A minibinder for the Rieske domain of basil flavonoid 8-hydroxylase 2

The target was the Rieske domain of chloroplastic flavonoid 8-hydroxylase 2 from Ocimum basilicum.

Target sequence: WYPVASVCDLDKRRPHGRKVIGIDVVVWWDRKENAWKVFDDTCPHRLAPLSEGRIDQWGRLQCVYHGWCFDGAGACKFIPQAPHHGPPVETSKKACVKGVYPSCVRNGIVWF

Starting binder sequence: HRFDRLVREARSPEEVLYYIRELYAEIREVARFLEPEDRREILSLVRERFEEARRLVAEGASIEIMREVYEMFRIVYEELKRQKARSQ

Predicted structure:
């Protein structure tokens, strides 16, 4: 387990970028699971840092580049440029966040 | 922390490991205020990170990697210090 941040230093309303022994990660609050999540900081679409994005109105992590939205498991839930008439969202692992780490809070610290 | 500047100015991974060891000792001291179960848990996790830090130096880790390791210890220390201050 690696300590990545003190909970007191984190804002639940936005993602936070951290670097841990050569690993770039994003730490963000998933309000649906009530848990701090730690993902690889790279959006699978165009490699933009997820930490520079936002948390949308549904509590999903949204990439800044093309607005892809990911849930707490790293699954892509929304692609703004997708066709309007159906959800041909490939539930493919190709659209998923590449690194979803186990995470927990112990002693006021986020570990992954 | 008082070692932050010294770590930034360090010239070798071994020098950074020295400050990590000193900060680890400070973590052990500040953790004494914790309930025994919480103290054992946090010190076990930090001990694992310290053993890894020693291996990283032995394996030729860069000074920048060692500064990132130092940051892990700083996070733990500062949070425990904050909790101790609130418990008083």
């Amino acid at each position: 387990w690696y300590p990545v941040a003190s909970v007191c230093d984190l804002d639940k309303r936005r993602p936070h970028g951290r670097k841990v022994i050569g690993i770039d990660v994003v730490v963000w609050w998933d309000r649906k699971e009530n848990a701090w999540k730690v993902f690889d900081d790279t959006c699978p679409h165009r490699l933009a840092p997820l930490s520079e994005g936002r948390i949308d109105q549904w509590g999903r992590l949204q990439c800044v580049y093309h607005g892809w939205c990911f849930d707490g498991a790293g699954a892509c839930k929304f692609i703004p440029q997708a066709p309007h008439h159906g959800p041909p969202v490939e539930t493919s692992k190709k659209a998923c966040v590449k690194g979803v780490y186990p995470s927990c809070v112990r002693n006021g610290i986020v570990w992954f | 922390h008082r070692f932050d500047r010294l770590v930034r100015e360090a010239r070798s991974p071994e020098e950074v490991l020295y400050y990590i060891r000193e900060l680890y000792a400070e973590i052990r001291e500040v953790a004494r205020f914790l309930e025994p179960e919480d103290r054992r848990e946090i010190l076990s996790l930090v001990r694992e990170r310290f053993e890894e830090a020693r291996r990283l130096v032995a394996e030729g880790a860069s000074i920048e990697i060692m500064r990132e390791v130092y940051e892990m210890f700083r996070i733990v220390y500062e949070e425990l210090k904050r909790q101790k201050a609130r418990s008083q």

All structures and binding outcomes described here were predicted by computation, not measured in a laboratory.

1. Ile42Val, Leu45Met and Glu68Gln in the binder left predicted binding about the same, so the starting sequence remained the working design. On helix 3, the smaller Val42 still touched target Asn107 but lost Trp111, while Met45 lay against target Trp1 and Trp111 as leucine had. On helix 4, Gln68 preserved glutamate's packing against target Lys19 and Ile21 and its hydrogen bonds to the backbone of Ile21 and Gly22.

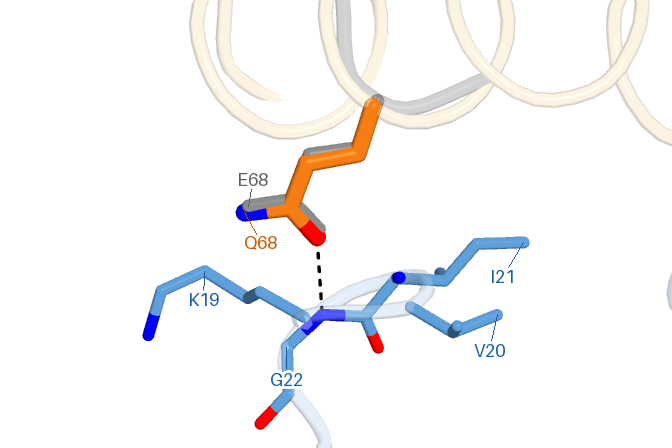
Binder edit Glu68Gln, with the old side chain gray, the new one orange, and target Lys19, Val20, Ile21 and Gly22 blue. Each close-up shows one of several predicted models, with close polar atoms joined by dashes; a bond that most other predictions lack is treated as absent in the text.

2. With Glu68Gln and Val69Ala, the modelled interface improved, and both edits entered the working design. Gln68 kept glutamate's contacts. Binder Val69 had rested against target Ile21, which alanine only grazed, and binder Met72 shifted from target Ile21 to Val20. The smaller side chain may have let helix 4 settle more comfortably, although it was not tested alone.

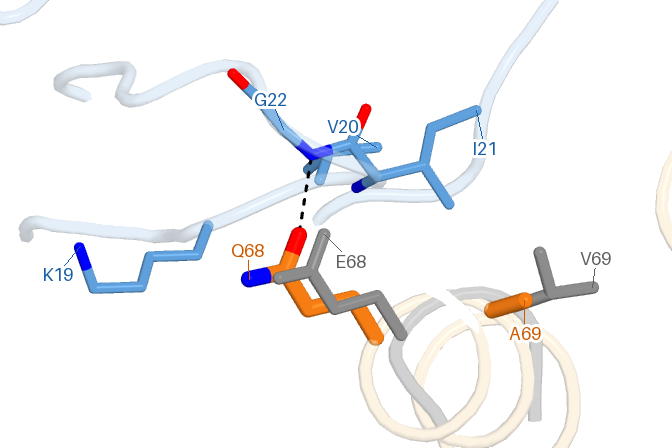
Binder edits Glu68Gln and Val69Ala beside target Lys19 through Gly22.

3. The binder carrying Asp38Thr, Arg49Val and Gln68Asp was predicted to bind worse and was set aside. Binder Arg49 had hydrogen-bonded to the backbone of target Trp1 and lain against Tyr2 and Pro3, whereas valine scarcely reached the target. Asp68 lost the hydrogen bond to target Ile21, and binder position 38 remained marginal. Shortening either position 49 or 68 could explain the setback.

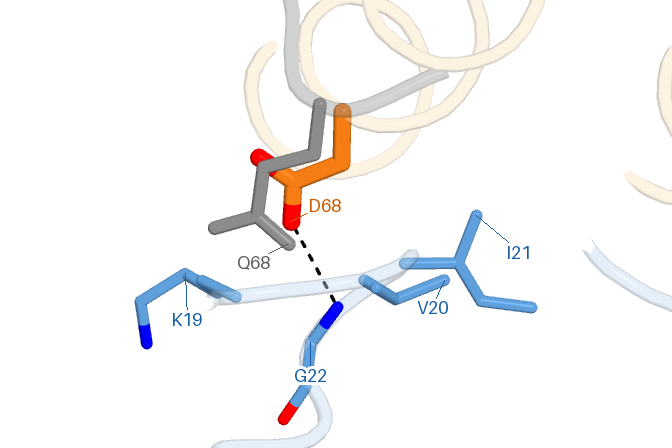
Binder edit Gln68Asp beside target Lys19 through Gly22.

4. Leu23Ile and Glu26Asp were slightly disfavored by the calculation and were not kept. Neither helix 2 position made steady contact with the target, before or after. The salt bridge from binder Glu41 to target Arg106 disappeared, suggesting an indirect effect.

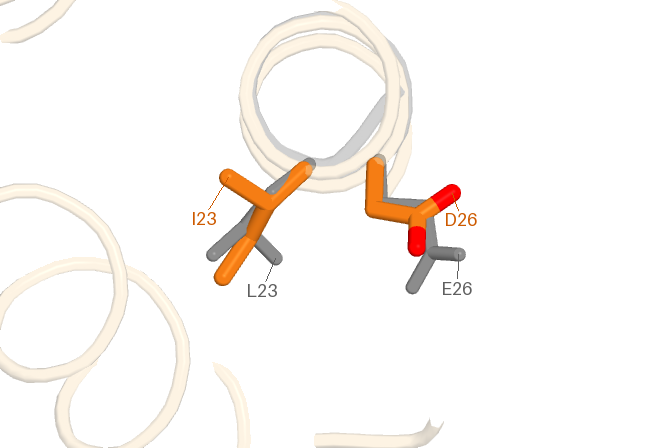
Binder edits Leu23Ile and Glu26Asp, with no target residue close enough to draw.

5. Arg28Lys, Glu59Gln and Gln68Glu made little difference to predicted binding, and the working design stood. Binder positions 28 and 59 lay outside the interface, and Glu68 reproduced glutamine's contacts. Charge at position 68 seemed to matter little, even beside target Lys19, which pointed toward Ala69 as the likelier source of the gain in round 2.

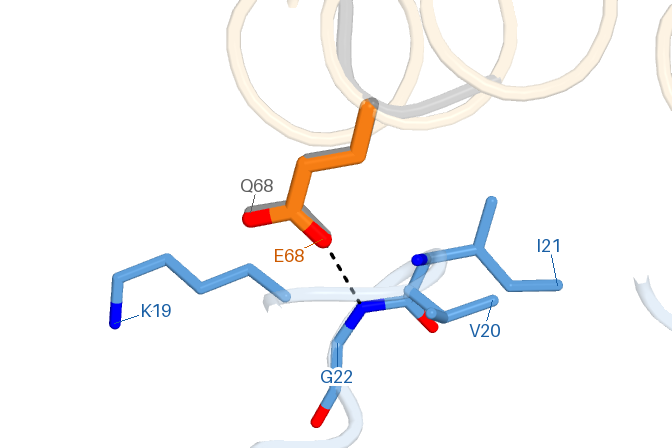
Binder edit Gln68Glu with target Lys19 through Gly22.

6. After Glu41Tyr and Ala69Ile, predicted binding was far weaker, and both were discarded. Tyr41 touched target Arg106 but could not form glutamate's salt bridge, although binder Asp38 acquired one. Ile69 restored packing against target Ile21, binder Met72 moved back from target Val20 to Ile21, and binder Arg49 and Glu52 lost packing against target Pro3 and Tyr2, respectively. The lost charge, the added bulk or both may have unsettled the two contacting helices.

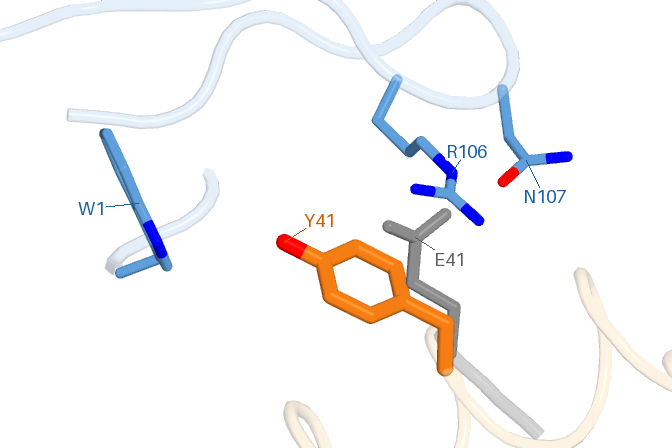
Binder edit Glu41Tyr with target Trp1, Arg106 and Asn107.

7. Glu26Asp and Gln68Glu were neither favored nor disfavored by the calculation and were not adopted. Asp26 stayed clear of the target, and Glu68 again held the same backbone hydrogen bonds. Binder Arg82 lost its hydrogen bond to target Ser6 and its salt bridge with Asp9 at no evident cost.

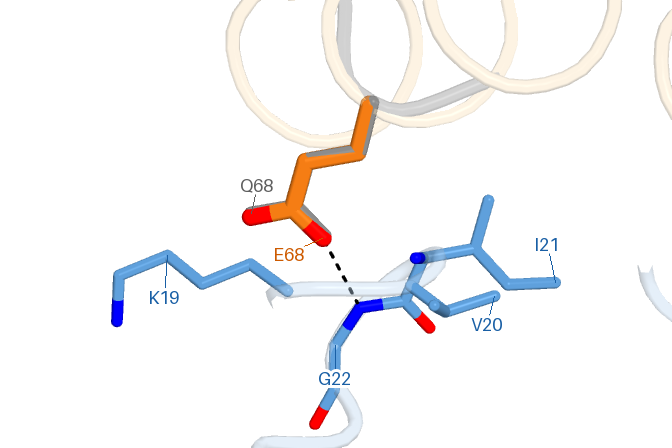
Binder edit Gln68Glu next to target Lys19 through Gly22.

8. With Leu6Pro, Leu23Ile and Glu35Pro, the binder was predicted to bind about as well, so the working design was unchanged. These positions, in helix 1, helix 2 and a loop, had no lasting target contacts. Proline usually strains a helix, so this result offered little assurance about the stability of a binder containing Pro6.

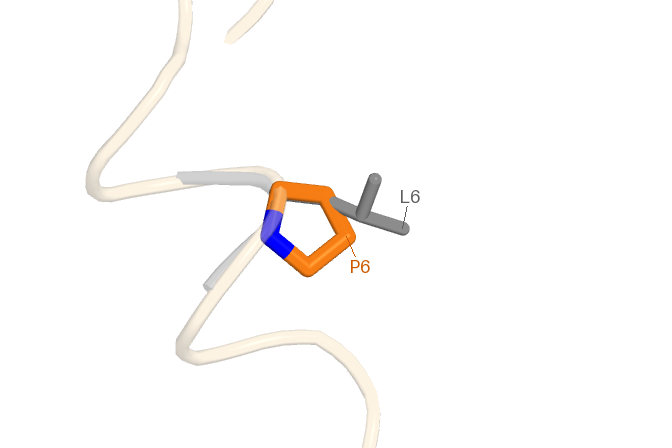
Binder edit Leu6Pro, with no target residue near enough to show.

9. Glu41Trp, Leu45Val and Glu79Asp made the modelled interface deteriorate and were dropped. Trp41 traded the salt bridge for packing against target Trp1, Arg106 and Trp111, while Val45 still touched both tryptophans. The shorter Asp79 kept its hydrogen bond to target Ser6 and its contact with Ile109, but no longer packed against Ser6 or Gly108. Binder Arg49, Val76 and Arg82 also lost contact with target Pro3, Ile109 and Cys8, respectively. The new aromatic contacts apparently failed to offset these losses, though no single edit could be blamed.

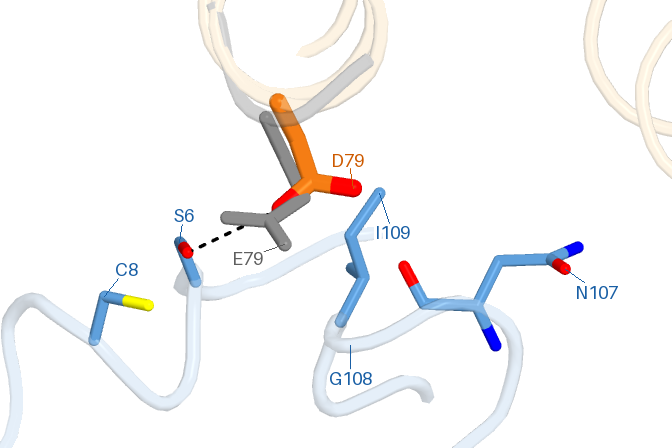
Binder edit Glu79Asp with target Ser6, Cys8, Asn107, Gly108 and Ile109.

10. Following Arg28Lys, Glu37Arg and Ile42Val, predicted binding held roughly level, and none was retained. Lys28 remained away from the interface. Binder position 37, previously out of contact, now put a positive charge near target Arg106, and Val42 again gave up target Trp111. Both potential liabilities appeared to be tolerated.

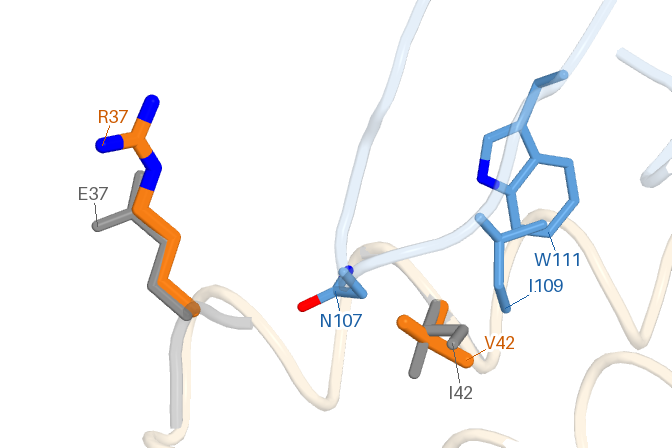
Binder edits Ile42Val and Glu37Arg with target Asn107, Ile109 and Trp111.

11. Leu23Ile, Leu45Met and Gln68Glu brought no appreciable change in predicted binding, leaving the working design in place. Ile23 did not engage the target, and Met45 and Glu68 kept their predecessors' partners. As in round 1, flexible methionine seemed an adequate substitute for leucine against target Trp1 and Trp111.

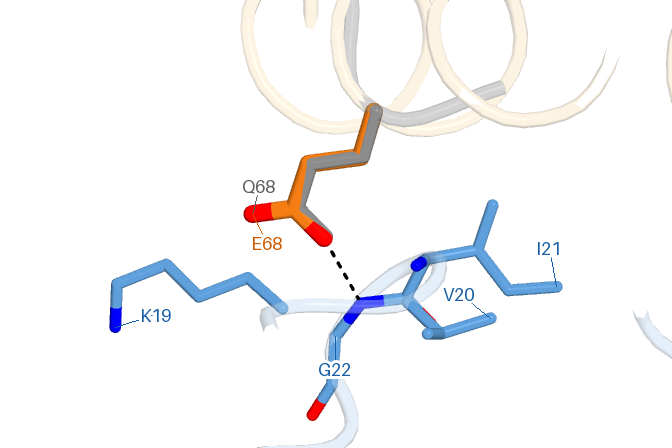
Binder edit Gln68Glu alongside target Lys19 through Gly22.

12. Gln68Asp and Ile75Thr weakened predicted binding and were rejected. Asp68 again lost the backbone hydrogen bond to target Ile21, and binder Ile65 lost contact with that residue too. On helix 4, Ile75 had covered target Val4 and Ala5, but the smaller, more polar threonine reached only Ala5. Either insufficient reach or reduced hydrophobic packing could have been responsible, despite a new salt bridge between binder Asp38 and target Arg106.

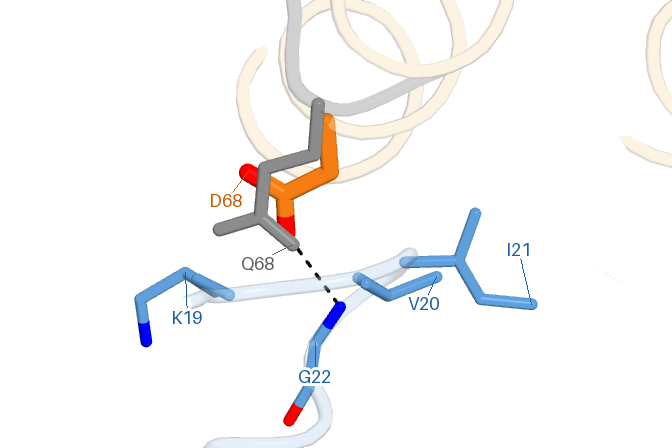
Binder edit Gln68Asp with target Lys19 through Gly22.

13. The combination of Arg32His, Leu45His and Gln68Glu was predicted to bind better and became the working design. Position 32 on helix 2 stayed off the interface, Glu68 kept glutamine's contacts, and His45 took leucine's place against target Trp1 and Trp111. An imidazole ring can interact favorably with tryptophan, but the unchanged contacts did not reveal the source of the gain.

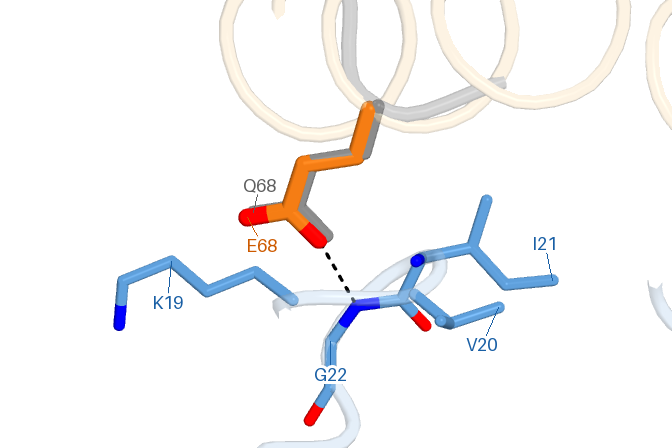
Binder edit Gln68Glu near target Lys19 through Gly22.

14. Arg21Glu, Arg28Asp and Arg47Ser left predicted binding essentially unchanged and were not carried forward. None of these positions on helices 2 and 3 steadily touched the target, which probably explained why so large a shift in charge was tolerated. Binder Arg82 once more lost its links to target Ser6 and Asp9.

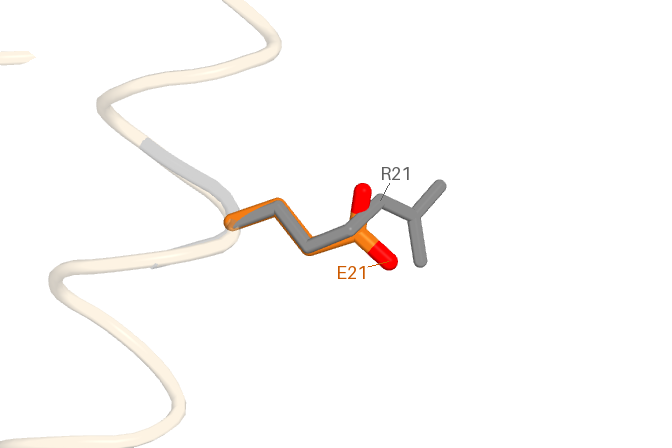
Binder edit Arg21Glu, with no target residue close enough to draw.

15. With His1Ser, His45Met and Glu68Gln, the modelled interface improved slightly, and all three joined the working design. The binder's first residue stayed clear of the target, Met45 retained contact with target Trp1 and Trp111, and Gln68 preserved the backbone hydrogen bonds. The contacts did not account for this small gain.

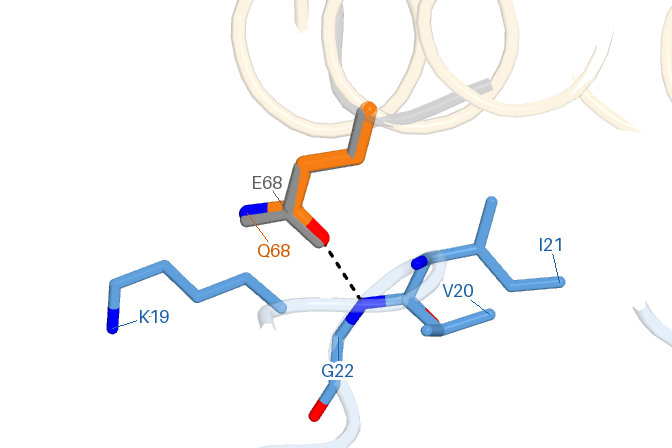
Binder edit Glu68Gln beside target Lys19 through Gly22.

The best design overall came from round 15: SRFDRLVREARSPEEVLYYIRELYAEIREVAHFLEPEDRREILSMVRERFEEARRLVAEGASIEIMRQAYEMFRIVYEELKRQKARSQ

It differed from the start by His1Ser, Arg32His, Leu45Met, Glu68Gln and Val69Ala. It was predicted to bind far better than the starting binder, and its interface was modelled with confidence.

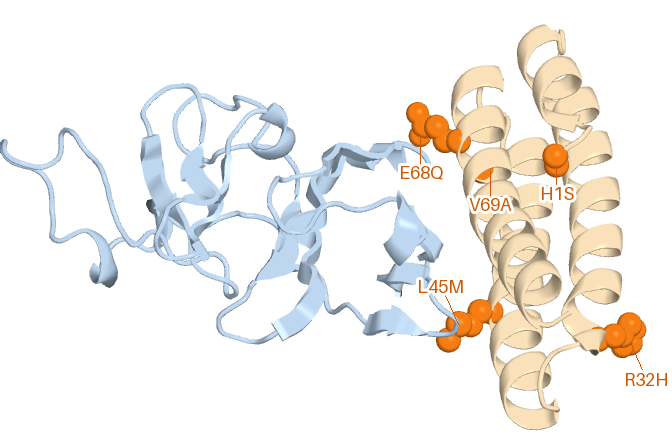
The final complex, with the target pale blue, the binder pale orange and the side chains that differ from the start as orange spheres.

The predictions favored an interface carried by binder helices 3 and 4. On helix 3, they favored acidic Glu41 opposite target Arg106, a side chain able to pack against target Trp1 and Trp111 at position 45 (methionine, histidine and leucine all served), and long Arg49 reaching the target Trp1 backbone. On helix 4, they favored glutamine or glutamate at 68 to reach the backbone of both target Ile21 and Gly22, small alanine at 69, hydrophobic Ile75 over target Val4 and Ala5, and Glu79 spanning target Ser6, Gly108 and Ile109. The binder's nonpolar Ile65, Met72 and Val76 and hydrogen-bonding Glu52, Arg82 and Gln83 also made contact but were never varied, while position 42 accepted isoleucine or valine.

The calculation disfavored designs with an aromatic residue at binder position 41, isoleucine at 69, or shortened side chains in the form of Val49, Asp68, Thr75 or Asp79. Val45 also appeared only in a disfavored design. Each of these came with other edits, so the best-supported cautions were those that recurred: avoid aspartate at 68, and avoid exchanging the acid at 41 for an aromatic ring.